A minibinder for a PIN domain protein from Candidatus Shapirobacteria

A tryptophan on one of the target's helices is the most distinctive residue of this site, with hydrophobic side chains and several lysines nearby. The target is a PIN domain-containing protein from Candidatus Shapirobacteria, possibly just one domain of it, and the binder is a helical minibinder of 65 residues. All structures and outcomes here are computed predictions, and nothing has been measured at the bench.

Target sequence: MPENKIILLDTMIVGGLFALNKKGNKIEENKTEWKRAVIKIVNIFENKRLLAPPSVCFELMCWDKNWHKFVTEKSRSVFNYSSEPISNETLQIASKFAYTCGESFGETNEIKYKLKSMDPITAAYAINHKYYILTENEKYFPESFFKIVSIEKLILFGKDGKKYRRFLYLLESN

Starting binder: MTEEEKEDLALFETLSNRKLVVFKEIVETRVFYLENYGDGDDDDKQSLKDFKSMIRIIENILKER

The two are predicted to dock like this:
Amino acid sequence: MPENKIILLDTMIVGGLFALNKKGNKIEENKTEWKRAVIKIVNIFENKRLLAPPSVCFELMCWDKNWHKFVTEKSRSVFNYSSEPISNETLQIASKFAYTCGESFGETNEIKYKLKSMDPITAAYAINHKYYILTENEKYFPESFFKIVSIEKLILFGKDGKKYRRFLYLLESN
Amino acid sequence: MTEEEKEDLALFETLSNRKLVVFKEIVETRVFYLENYGDGDDDDKQSLKDFKSMIRIIENILKER
């Protein structure tokens, strides 16, 4: 029976939790804003696990050899839930998601690339198991498949001293 | 106690035990990453001190509850 209180983290949310970019380089951050972001995530998830699904684990492992080792060796509770294989059913849902969204969104090269990435697999995993998704990029999870159930605003400060606003979207499959 | 540590204590005291455990696990993961895969520069060393202080504060709160 699927757990309805599992929340899938997309790759950028995992990066933000550990303040690392895609190459494993440290992201400059304001520690006060990081603490606020973690508090908001903890408050969204009343009980169960935050999960990096197999698709997200794969993307993280591709960033560099340190991320590869970290994810491979990591057996901590936050990421200790990627043991379910990606089934043929999940791949079929992912492909339908990808071509349906491609037909709907207009075809920038960025959107076409993302629709052939791991994002459709993450979406399919959520649809198949009735999991939530936490993401900053809700546009890649359109309303035909997902609804926004909450939005959390984060304020981050870059090295340039500029304020950057980020939004965390909690999504539920239709 | 530093001003940052006082702020952390006040913040963490508002959280339930469940939330404190999750927060601690996230901080412990960052400590593990920095110790094993970090650059070991002064920024990393300061970050490790700060994160380990947060862990100690959370552990003390949990112990007293």

In the starting model, the binder's second helix runs across the target's W34, V38, I39 and V42 and continues to its F18 and F70. The first helix contacts the target's K35 and I39, and the third reaches its K26, K31, W34 and K35. Replacements are always in the binder, and each mutant is compared with the current lead, initially the starting design.

Mutant 1. L15I is predicted to be deleterious. In the loop after the binder's first helix, leucine and isoleucine both rest against the target's I39, while farther away the binder's D50 loses the target's K31. Branching nearer the backbone may suit this loop less well, but the contacts offer little explanation.

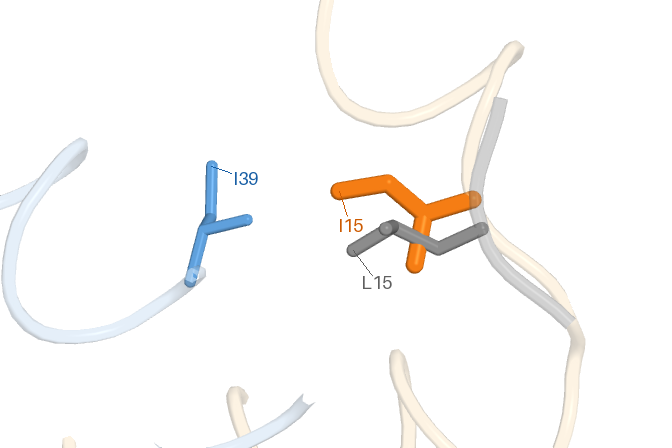
L15I beside the target's I39, with the old side chain in gray, the new one in orange and the target in blue. Throughout, dashed lines are the polar contacts of just the one model drawn; the text counts only contacts that most of the models share.

Mutant 2. With K19F, predicted affinity is lower. The lysine, early in the second helix, lies against the target's V42 and N43 and hydrogen bonds to N43. Phenylalanine keeps the packing and reaches the target's I39, but cannot make that bond. The binder's L15 also loses the target's I39, and its Y37 the target's N66, suggesting that the ring disturbs the fit.

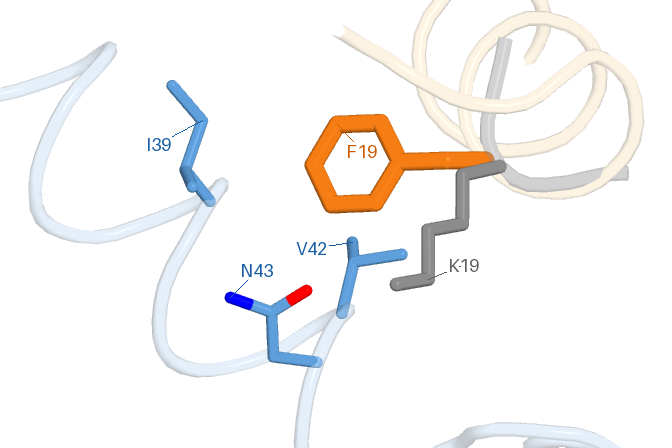
K19F with the target's I39, V42 and N43.

Mutant 3. D44E is predicted to be beneficial and becomes the current lead. In the third helix, aspartate forms a salt bridge with the target's K26, whereas glutamate has no steady partner. The binder shifts: its F23 trades the target's W34 for V42, its E28 pairs with the target's K74, and its T29 meets the target's A19, while its R30 and Y33 leave the target's F18 and F70. The advantage may therefore come from how the whole binder sits.

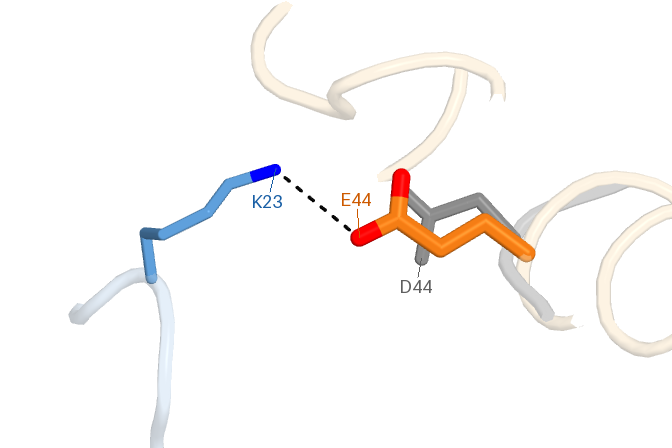
D44E near the target's K23, with the old binder laid onto the new pose.

Mutant 4. For K19Y, predicted affinity is much lower. Tyrosine lies on the target's V42 and N43 without the lysine's hydrogen bond to N43. The pose moves, and the binder's I26, E28 and T29 lose the target's F18, K74 and A19, respectively. Adding a hydroxyl evidently does not make a ring suitable here.

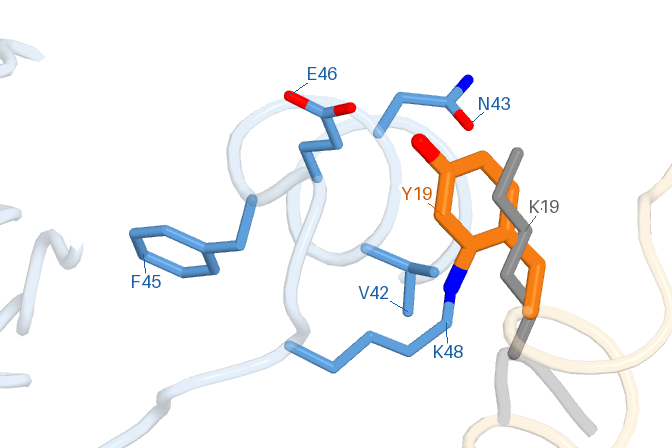
K19Y among the target's V42, N43, F45, E46 and K48.

Mutant 5. K19L is predicted to be strongly deleterious. Leucine also covers the target's V42 and N43 without a hydrogen bond, and the binder shifts, taking its F23 off the target's V42. Aromaticity alone is thus not the problem. Bulky hydrophobic side chains may fit poorly where the target's hydrophobic patch meets its polar rim.

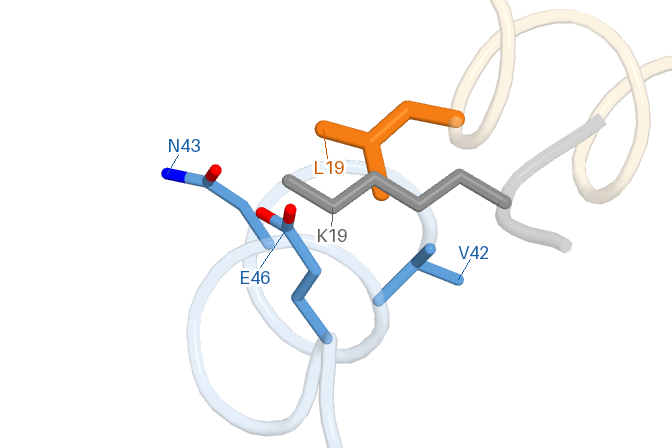
K19L beside the target's V42, N43 and E46.

Mutant 6. V27A gives a far lower predicted affinity. The valine, in the middle of the second helix, sits against the target's W34. With alanine the complex cannot be modelled with confidence, so the new contacts are unknown. Most likely a single methyl group is too small to cover the indole ring.

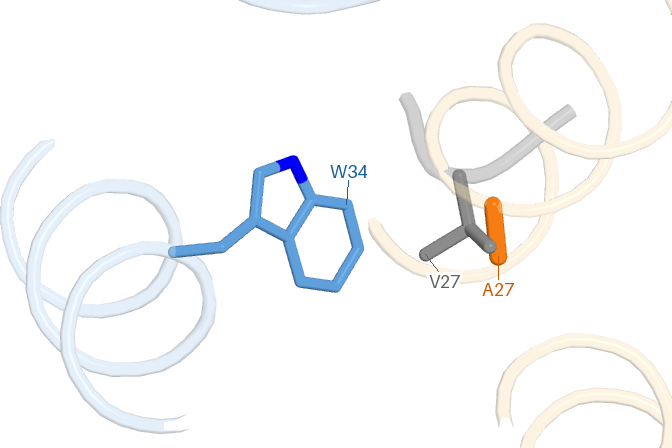
V27A next to the target's W34.

Mutant 7. L11H is predicted to be markedly deleterious. Histidine still touches the target's I39 from the first helix, as leucine does, but the binder moves and its I26 loses the target's F18, among other changes. A flat, polar imidazole is probably a poorer partner for isoleucine than an aliphatic side chain.

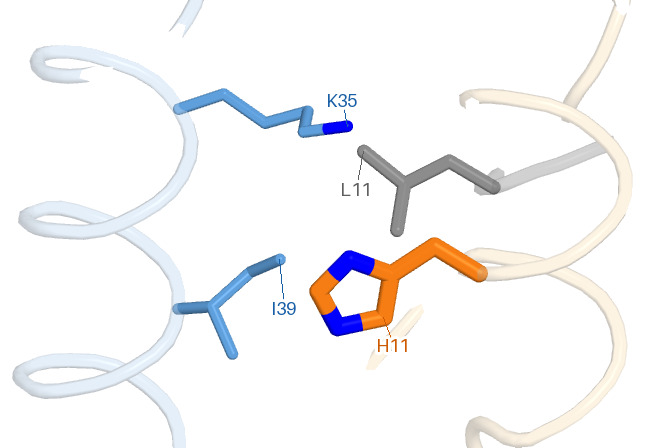
L11H with the target's K35 and I39.

Mutant 8. With R18A, F32Y and F51M together, predicted affinity is lower. The arginine only grazes the target, and alanine makes no lasting contact. The binder's F32 lies on the target's N66, W67 and F70, while tyrosine, in a shifted pose, keeps F70 and meets K74. In the third helix, methionine gives up the contacts F51 makes with the target's K31 and W34. Lost aromatic packing is a plausible cause, but no single replacement can be blamed.

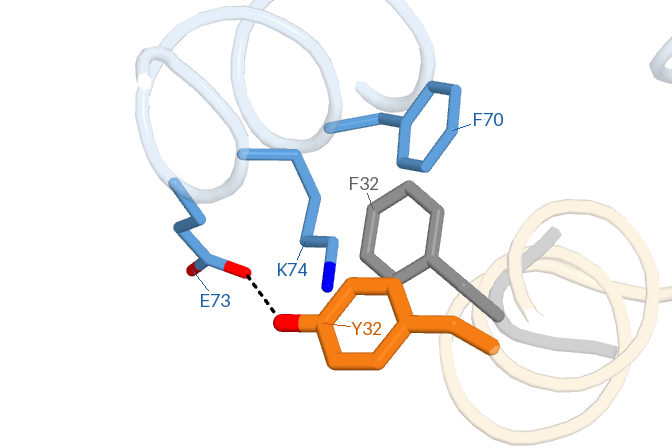
F32Y with the target's F70, E73 and K74, the old binder laid onto the new pose.

Mutant 9. T29F is predicted to be neutral, and the current lead stays. Threonine, in the second helix, touches the target's F18, A19 and F70. Phenylalanine keeps these and extends to the target's V14, W67 and F79. There appears to be room for a ring, though the contacts do not explain why filling it brings no predicted gain.

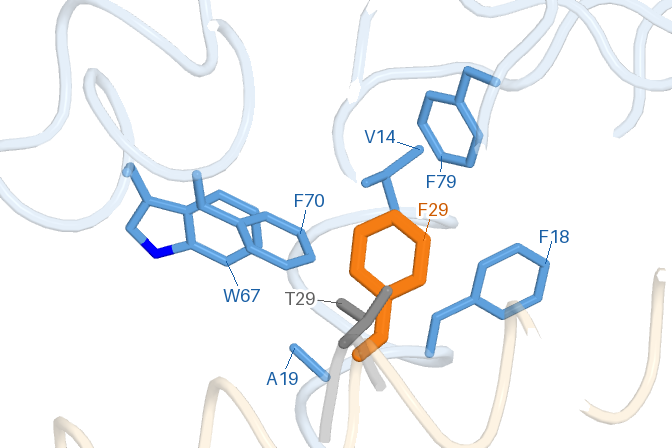
T29F among the target's V14, F18, A19, W67, F70 and F79.

Mutant 10. The combination of L11I, L15M and F51M is predicted to be strongly deleterious. Both leucines lie against the target's I39, but the new isoleucine only brushes it and the methionine at 15 just reaches the target's V42. The methionine at 51 again misses the target's K31 and W34, and the pose shifts. Hydrophobic character is preserved throughout, so shape probably matters, although the effects cannot be separated.

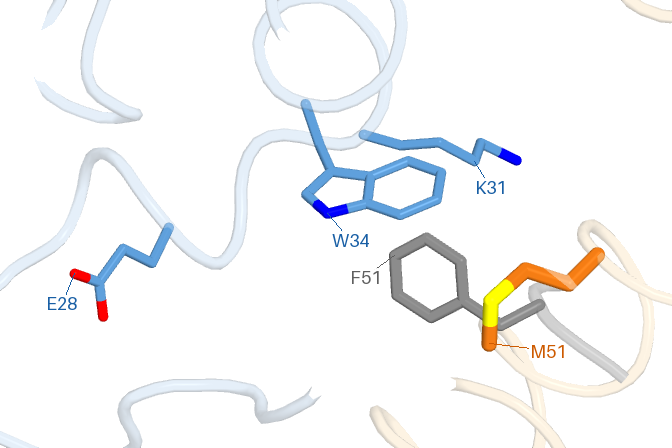
F51M near the target's E28, K31 and W34.

Mutant 11. With F23Y, predicted affinity is higher, and this mutant becomes the current lead. The ring, in the second helix, stays on the target's V38, I39 and V42, and the new hydroxyl hydrogen bonds to the backbone of the target's K35. The binder also resettles, its R30 engaging the target's G16, F18 and E29. Adding a polar contact while keeping the ring's packing may explain the gain. The binder's I26, E28 and T29 lose the same partners as in mutant 4, so those losses alone do not decide an outcome.

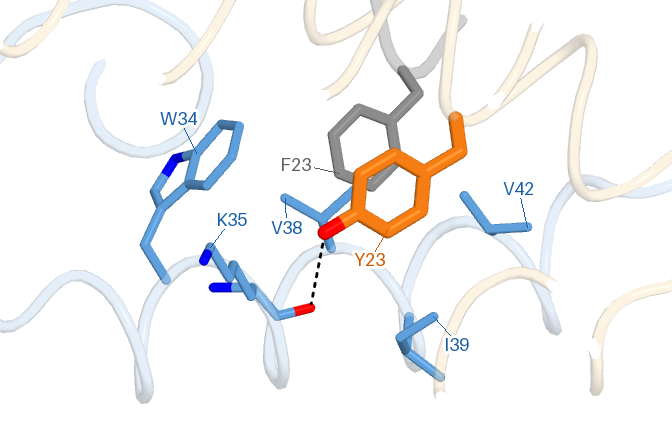
F23Y against the target's W34, K35, V38, I39 and V42.

Mutant 12. L15E, R18K and F51Y together give a much lower predicted affinity. Glutamate abandons the leucine's contact with the target's I39 and only skims N43. Lysine keeps the arginine's hydrogen bond to the target's N47 but loses its packing on E46. Tyrosine stays on the target's W34 and exchanges L20 for K31. A charge in place of a hydrophobic contact is a reasonable suspect, though it is not tested alone.

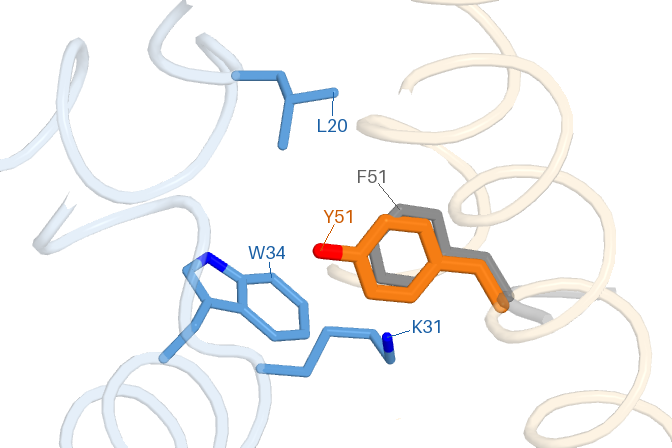
F51Y with the target's L20, K31 and W34.

Mutant 13. The set L34V, D41N and E44L is predicted to be deleterious. Valine keeps the leucine's contact with the target's L20. In the current lead, the binder's D41, in a loop, and E44 both form salt bridges with the target's K22. Asparagine instead hydrogen bonds to the backbone of the target's N25, and the leucine at 44 lies on L20. Removing both charges beside a lysine-rich target loop may be the cost, but the replacements share the outcome.

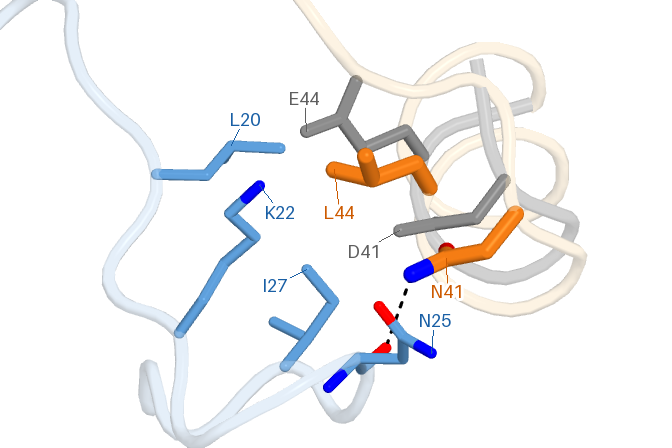
E44L and D41N near the target's L20, K22, N25 and I27.

Mutant 14. Predicted affinity is lower with D43A. Aspartate and alanine both touch the target's I27 from the third helix, so the contacts do not account for it. The acid may help through longer-range attraction to nearby target lysines.

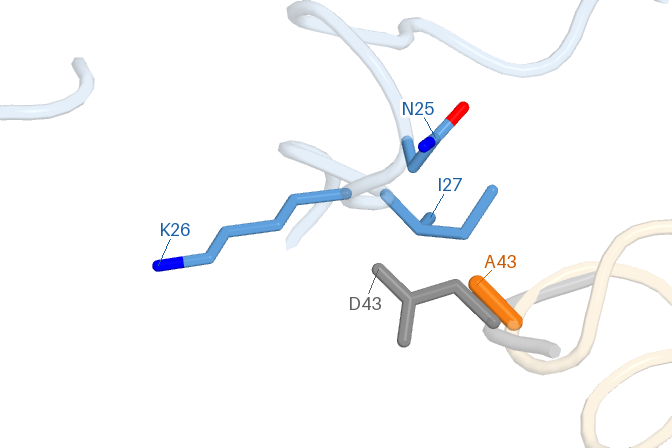
D43A beside the target's N25, K26 and I27.

Mutant 15. S16A is predicted to be deleterious. This loop serine only lightly touches the target's E46, and alanine has no steady contact. The binder's K19 also stops packing against the target's N43. The hydroxyl may help position the loop and the start of the second helix.

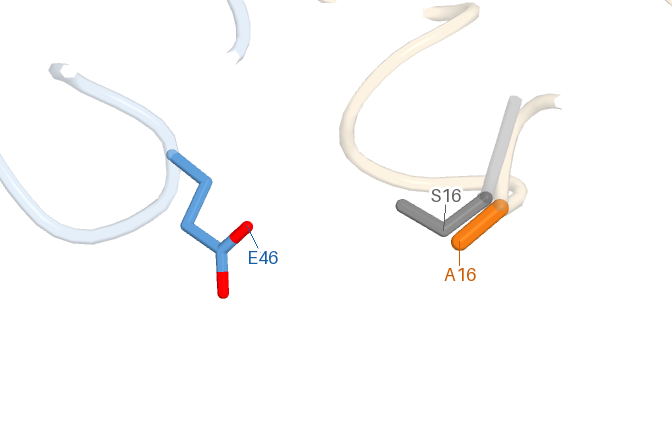
S16A near the target's E46.

Mutant 16. With K19P, Y33F and D41E, predicted affinity is higher, and all three are carried forward. Proline keeps the lysine's contacts with the target's V42 and E46 but loses N43, hydrogen bond included. It is compact and often tolerated at the start of a helix, which may distinguish it from the bulkier residues tried here. At 33, phenylalanine keeps the target's W67 and F70 and adds A19 and N21. Glutamate at 41 gives up the salt bridge to the target's K22. As the pose shifts, the binder's F12 gains the target's I39, and its Y23 packs against the target's W34 and K35 while losing V42 and its backbone hydrogen bond. The credit cannot be assigned to any one replacement.

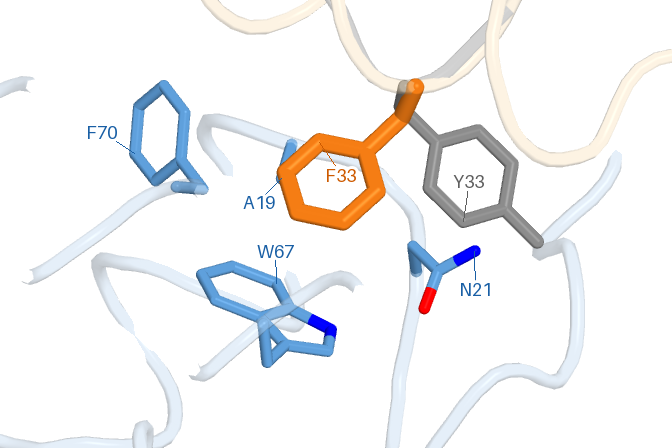
Y33F with the target's A19, N21, W67 and F70, the old binder laid onto the new pose.

Mutant 16 is the best design overall, carrying K19P, F23Y, Y33F, D41E and D44E. Its predicted affinity is far higher than that of the starting design, and its interface is modelled with confidence.

Final binder: MTEEEKEDLALFETLSNRPLVVYKEIVETRVFFLENYGDGEDDEKQSLKDFKSMIRIIENILKER

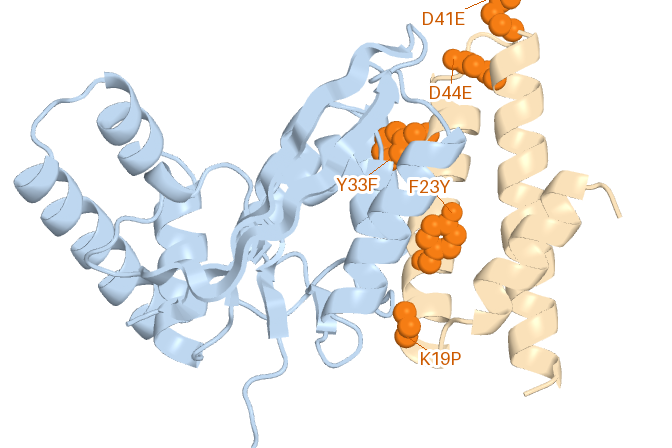
The final complex, with the target in pale blue, the binder in pale orange and the side chains that differ from the start as orange spheres.

The predictions favor a binder that covers the target's W34 and the adjacent V38, I39 and V42 with well-fitted side chains. The binder's Y23, I26, V27 and F51 surround the tryptophan, with the clearest evidence for tyrosine at 23 and valine over alanine at 27. Leucines at 11 and 15 suit the target's I39. At the other end of the second helix, the binder's F32 and F33 lie on the target's F70, and position 29 accepts threonine or phenylalanine.

At the edges, the predictions favor serine at 16 and acids at 43 and 44, which in the final model meet the target's E46, K159 and K26, respectively. Position 19 takes lysine or, alongside the other final replacements, proline. The changes to avoid are bulky hydrophobic residues at 19, a smaller side chain at 27, histidine at 11, isoleucine at 15 and, less certainly, a charge at 15 or loss of the ring at 51.